Nanobody substitutions against a prophage LambdaBa04 DNA-binding protein

The target was a DNA-binding protein of prophage LambdaBa04, or possibly one domain of it.

Target sequence: MNDRLNPRQASRFAFLLKQKRKERKLSQEKLAAKLGYSRYLIAQWEKEESVPNIYNVEDICTYFAFPADIILGSRA

Starting nanobody, numbered sequentially along the chain: EVQLVESGGGLVQPGGSLTLSCAASGFTISNRIMAWYRQAPGKKRELVAGISPLGAKRYMDSVKGRFTISRDNAKNSVYLQMNSLRAEDTAVYYCAAVRPGGDPSGDDIAYWGQGTLVTVSS

A model of the two together, with the target as the first chain:
């Protein structure tokens, strides 16, 4: 069992990640450095070529200061 | 060479506390999800707690409120504070480093420690 997002959640994650990154005028490389992730993984998430997990979501939500419910829906 | 070395295990009475430490060498933990697993004899290894690079934490239900995972990237170390210990917590506890982009729930582990024994007995 793993904490990977479903396709709808992953699509919302990709959209918001790109939106929030661009609002702060951050390249994928600069964002990756801030989060401790590889630039490749950031790019894969935005293209929906890799499925993020709950930890990835919570780190993104923490960095950009918005609630995870926007991505996940109802809390479990 | 890569190592994860756990310490802090021991014998403790029910209701007691222990702090487990995990020191990493040969790689840096700063960009990894780190996790603690445990395995009682004859049982499946189970994920106890995980912590993301920025400090997002998840716990198995039976330990929520009693255990706290933490990390200190400057010391390349991870910790597990275990309070209100119960007999059911008796197990070998393993520190683990998750593969980049991996998920501890999915068993995507790059490196395992050798384990430290925790025994909770009156």
């Amino acid at each position: 069992m793993n904490d990977r997002l479903n396709p709808r959640q992953a699509s919302r994650f990709a959209f918001l990640l790109k939106q929030k990154r661009k609002e702060r005028k951050l390249s994928q490389e600069k964002l990756a450095a801030k989060l401790g992730y590889s630039r490749y993984l950031i790019a894969q998430w935005e293209k929906e070529e890799s499925v993020p997990n709950i930890y990835n979501v919570e780190d993104i939500c923490t960095y950009f200061a918005f609630p995870a419910d926007i991505i996940l829906g109802s809390r479990a | 060479e890569v190592q994860l070395v756990e310490s802090g295990g021991g014998l403790v009475q029910p209701g007691g506390s222990l702090t487990l430490s995990c020191a990493a060498s040969g790689f840096t933990i700063s960009n990894r999800i780190m996790a603690w697993y445990r395995q009682a004899p004859g049982k499946k290894r189970e994920l106890v707690a995980g912590i993301s690079p920025l400090g997002a934490k998840r716990y198995m239900d039976s330990v929520k409120g009693r255990f706290t995972i933490s990390r200190d990237n400057a010391k390349n170390s991870v910790y597990l504070q275990m309070n209100s210990l119960r007999a059911e917590d008796t197990a070998v506890y393993y520190c683990a480093a998750v593969r980049p982009g991996g998920d501890p729930s999915g068993d995507d582990i790059a490196y395992w420690g050798q384990g430290t024994l925790v025994t909770v007995s009156s």

Every structure and every effect on binding described here was computed, and none was measured.

1. The first variant combined N31Y in the binder's CDR1 with A56K in CDR2, and its predicted binding was far weaker than that of the starting design. N31 had rested against target G36, and A56 against target E58. A lysine beside a glutamate might have formed a salt bridge, but the variant could not be placed reliably on the target. Both substitutions added bulk, so either may have crowded the interface. The starting nanobody remained the working design.

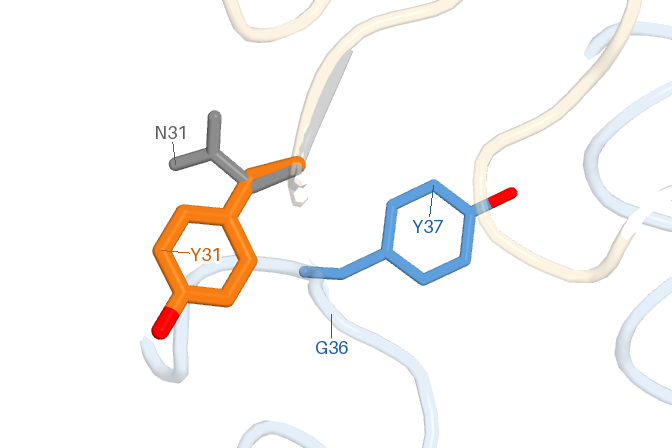
N31Y near target G36 and Y37, with the variant laid onto the earlier pose, the old side chain in gray, the new one in orange and target residues in blue. The close-ups each come from a single predicted structure, whose polar contacts are dashed; the description keeps to bonds found in a majority of the models.

2. With N31L alone, the nanobody was predicted to bind more weakly. Leucine is close to asparagine in size but lacks its polar amide, and no dependable pose emerged to show whether it still reached target G36. Both variants with a more hydrophobic residue here had fared poorly, hinting that a small polar one suited the site. N31 stayed.

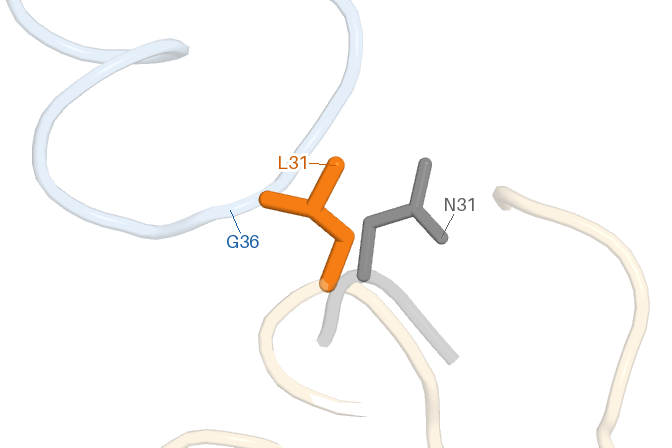
N31L beside target G36.

3. P53I, in CDR2, was computed to be favorable. Proline had touched only target Y37, whereas isoleucine lay against both G36 and Y37 and made a backbone hydrogen bond to target D59. Replacing proline frees a backbone NH to donate to a carboxylate, which probably contributed alongside the wider packing. Binder N31 lost its contact with target G36, apparently an affordable cost. This variant became the working design.

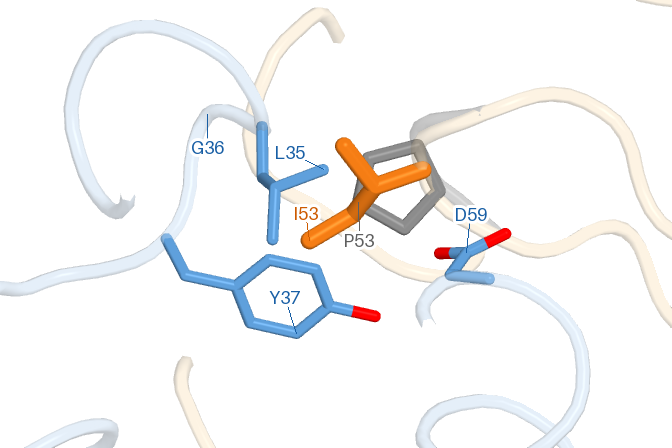
P53I with target L35, G36, Y37 and D59.

4. Pairing L54F in CDR2 with S105D in CDR3 made predicted binding weaker. F54 kept the leucine's contacts with target L35 and D59, including the backbone hydrogen bond, and also reached target T62 and Y63. S105 had grazed target M1 and D3, but D105 made no lasting contact, and binder D103 was no longer close to D3. The new carboxylate may have been repelled by D3, or the ring may have fitted poorly despite its reach. Neither substitution was kept.

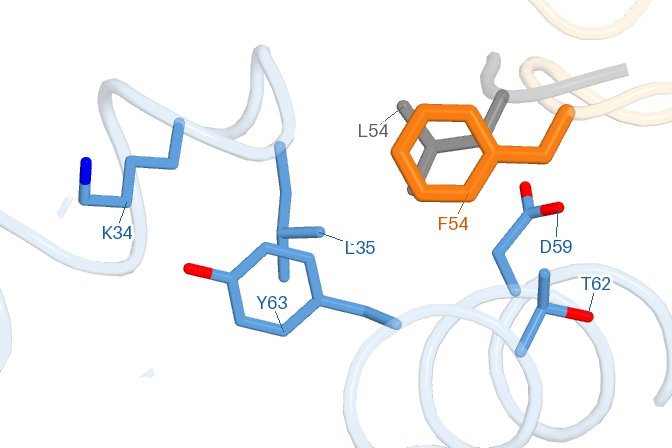
L54F among target K34, L35, D59, T62 and Y63.

5. A variant carrying S52Y and L54N was predicted to bind far more weakly. Binder S52 had sat against target Y55 and hydrogen-bonded to D59, while L54 had supplied a nonpolar partner for target L35. Tyrosine was plausibly too large for the serine's place, and asparagine too polar for the leucine's. The new pose was too uncertain to check either idea, and the pair was dropped.

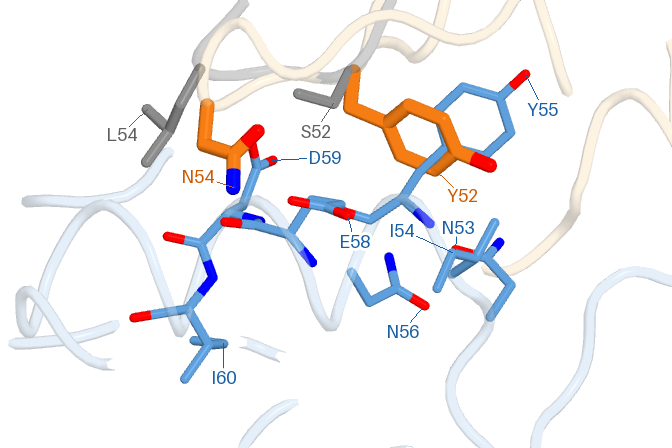
S52Y and L54N laid onto the earlier pose, near target residues including Y55, N56, E58 and D59.

6. L54F together with G102K, in CDR3, was computed to be strongly unfavorable. The backbone of binder G102 had hydrogen-bonded to target N53, and the variant had no trustworthy placement. Since F54 had held its contacts in variant 4, suspicion fell on the lysine, which may have disturbed a turn or close approach that needed glycine. G102K was not tested alone, however. The working design stood.

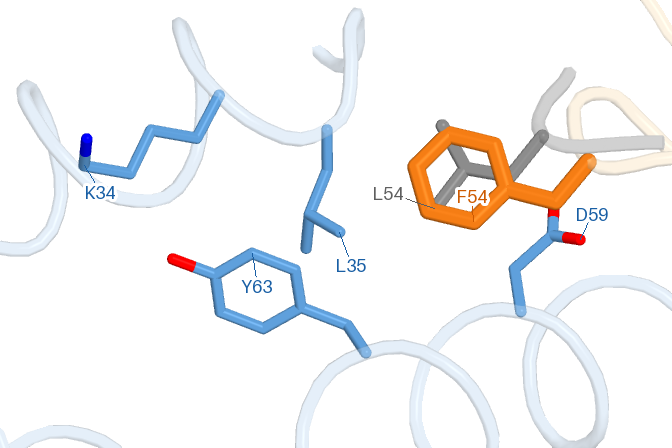
L54F beside target K34, L35, D59 and Y63.

7. G106E left predicted binding about the same. Neither glycine nor glutamate at this CDR3 position engaged the target consistently, which may explain why the added size and charge were tolerated. Binder D103 ceased to lie near the like charge of target D3, but no net benefit followed, and the substitution was not carried forward.

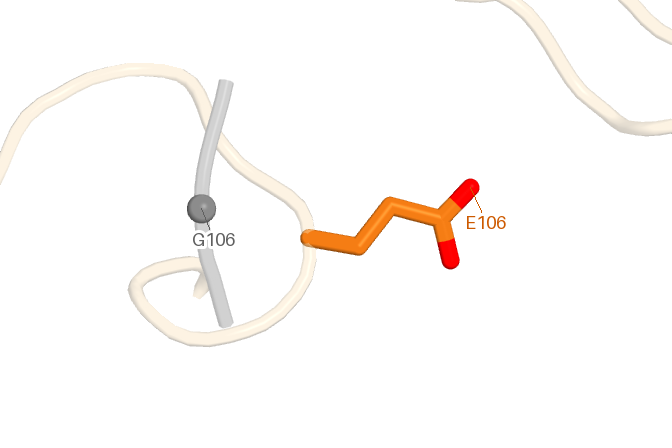
G106E, with the old binder laid onto the new pose and no target residue near enough to draw.

8. Predicted binding was weaker with L54G. Glycine preserved the backbone hydrogen bond to target D59 but gave up the leucine's packing against L35 and D59. This single substitution suggested that the side chain mattered in its own right, although glycine's flexibility may also have loosened the loop. L54 was retained.

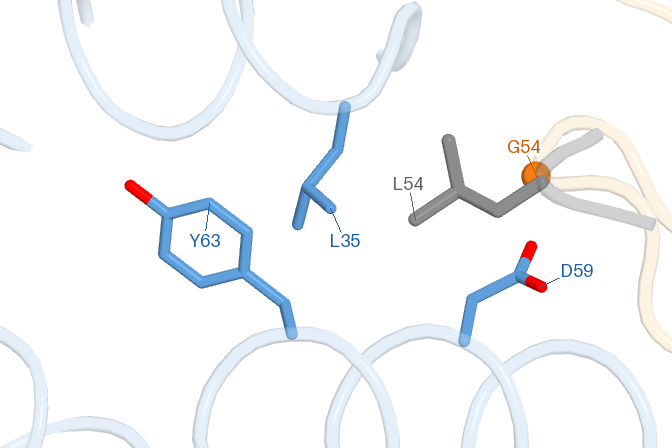
L54G with target L35, D59 and Y63.

9. The double substitution I53V and L54V gave far weaker predicted binding. The original pair had covered target L35, G36 and Y37 while both backbones bonded to D59; with two valines, the binder found no convincing position. Valine is hydrophobic but shorter than either residue and, unlike leucine, branches next to the backbone. Reach and shape therefore seemed to matter at one or both sites, and neither valine was adopted.

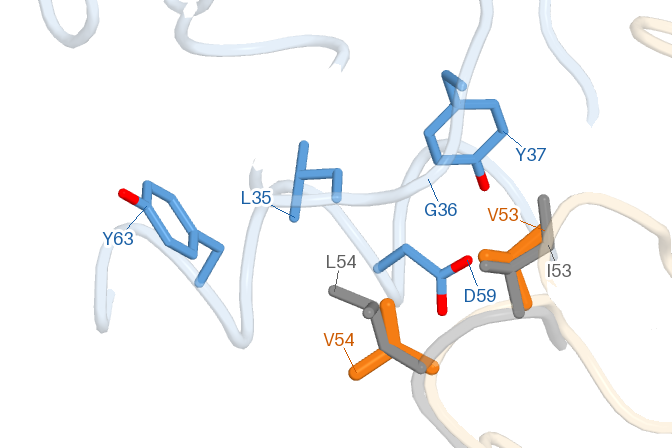
I53V and L54V near target L35, G36, Y37, D59 and Y63.

10. With I53R and G102R, the nanobody was predicted to bind much more weakly. Long, charged side chains replaced both the isoleucine lying on target G36 and Y37 and the glycine bonded to target N53. Nearby acidic target residues might have welcomed arginine, but no reliable complex emerged. Lost nonpolar packing or a crowded CDR3 could each have been responsible. The working design was unchanged.

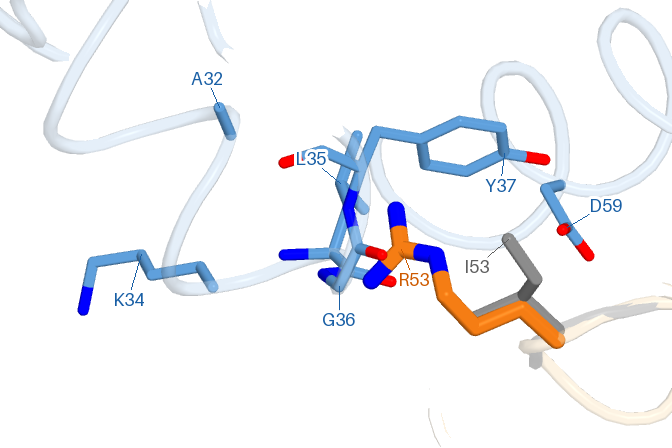
I53R laid onto the earlier pose, near target residues including L35, G36, Y37 and D59.

11. Predicted binding was stronger with D103S, in CDR3. The aspartate had placed a negative charge close to target D3. Serine instead hydrogen-bonded to D3 and settled against target N53, so the gain probably came from exchanging a repulsion for an attraction. Variants 4 and 7 had also separated the two charges, without a net gain, hinting that the new contacts counted too. D103S joined P53I in the working design.

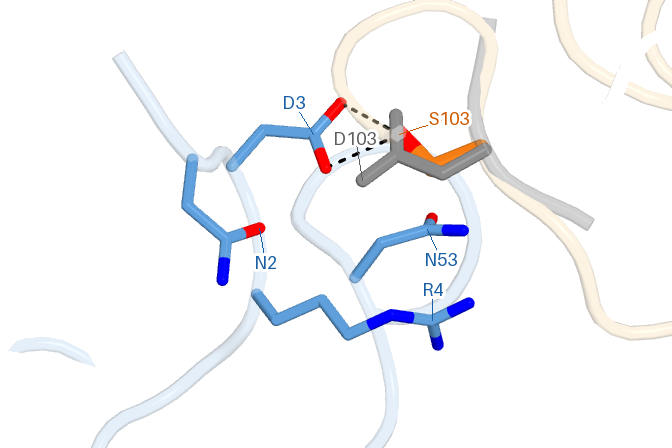
D103S with target N2, D3, R4 and N53.

12. The variant with G101A and S105T was predicted to bind more tightly. Binder position 101 traded a backbone hydrogen bond to target R4 for packing against target L41. In the working design, S105 had come to touch and hydrogen-bond to target D3; threonine lost that bond but lay against both M1 and D3. Each substitution added a methyl group, and the extra packing may have outweighed the lost bonds. Their contributions were not separated, and both were carried forward.

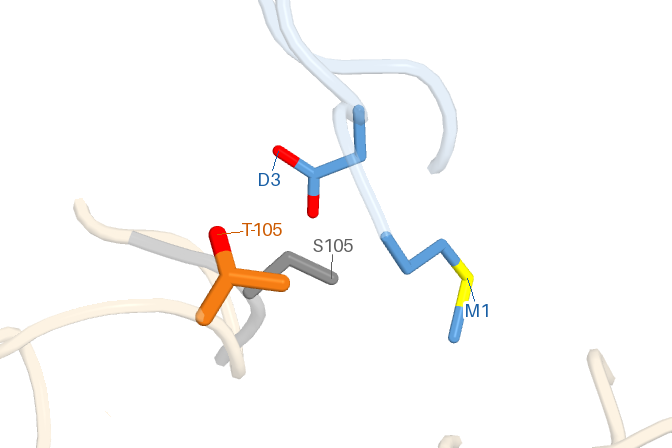
S105T beside target M1 and D3.

13. S52D with D108T was computed to be highly unfavorable. The first substitution put a carboxylate where serine had bonded to target D59, inviting repulsion. The second removed the CDR3 charge that had formed a salt bridge with target R4. Either could account for the lack of a well-defined pose, and both were discarded.

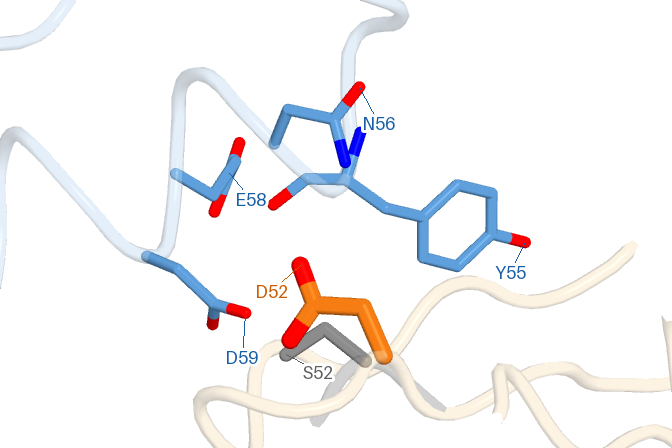
S52D laid onto the earlier pose, with target Y55, N56, E58 and D59.

14. Combining I33V in CDR1 with L54P made predicted binding far weaker. Binder I33 had leaned on target Y55, which the shorter valine may have reached less well. Proline has no backbone NH to offer target D59 and would probably also sacrifice the leucine's contact with L35. These remained inferences because the variant's placement was uncertain, and the working design was kept.

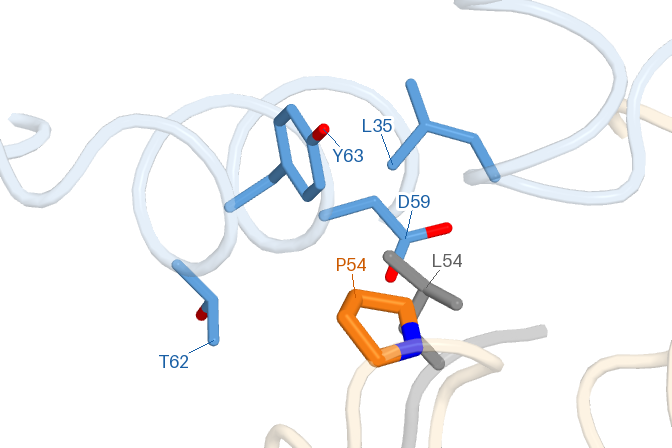
L54P near target L35, D59, T62 and Y63.

15. S52H on its own led to much weaker predicted binding. Serine had fitted against target Y55 while bonding to D59, and histidine yielded no credible pose. This showed that a change at binder position 52 was enough to disrupt the modelled complex. Together with the tyrosine and aspartate variants, it suggested a tight site suited to a small hydroxyl group. S52 stayed.

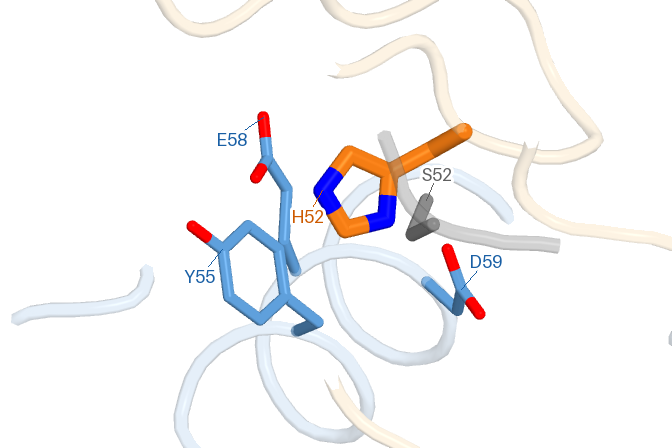
S52H with target Y55, E58 and D59.

16. A nanobody bearing I33F and R58L was predicted to bind far more weakly. Both original residues had touched target Y55, and R58, in CDR2, had also contacted target I54 and formed a salt bridge with E58. Leucine could not supply that charge, and phenylalanine may have crowded Y55. With two changes and no dependable pose, the cause stayed unresolved, and neither was kept.

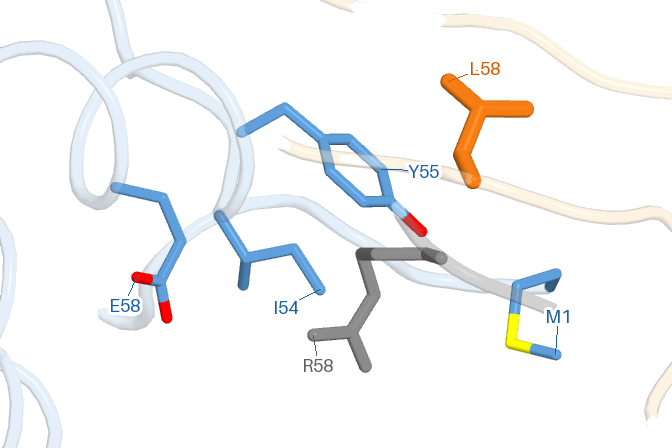
R58L near target M1, I54, Y55 and E58.

The best design overall was variant 12, carrying P53I, G101A, D103S and S105T. Its predicted binding was far stronger than that of the starting nanobody, and its interface was modelled with moderate confidence.

Final sequence: EVQLVESGGGLVQPGGSLTLSCAASGFTISNRIMAWYRQAPGKKRELVAGISILGAKRYMDSVKGRFTISRDNAKNSVYLQMNSLRAEDTAVYYCAAVRPAGSPTGDDIAYWGQGTLVTVSS

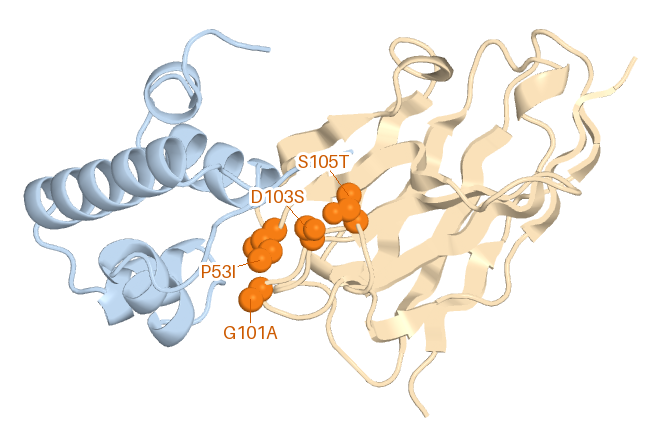
The whole final complex, with the target in pale blue, the binder in pale orange and the side chains that differ from the start as orange spheres.

The predictions favored a binder whose CDR2 gathered around target D59, with a small serine at 52 and free backbone NH groups at 53 and 54. Isoleucine and leucine at those two positions covered target L35, G36 and Y37. Binder I33, S52, R58 and P104 surrounded target Y55, and salt bridges ran from binder R58 to target E58 and from binder D108 to target R4, although neither bridge was tested in isolation.

In CDR3, the predictions favored small, uncharged residues: glycine at 102 by target N53, serine at 103 by target D3, and alanine at 101 together with threonine at 105. Position 106 tolerated glutamate without benefit. They disfavored a larger residue at 52, proline at 53, loss of the side chain at 54, leucine at 31 and an acid at 103. On the less direct evidence of paired substitutions, long basic side chains at 102 and removal of either salt bridge also looked best avoided.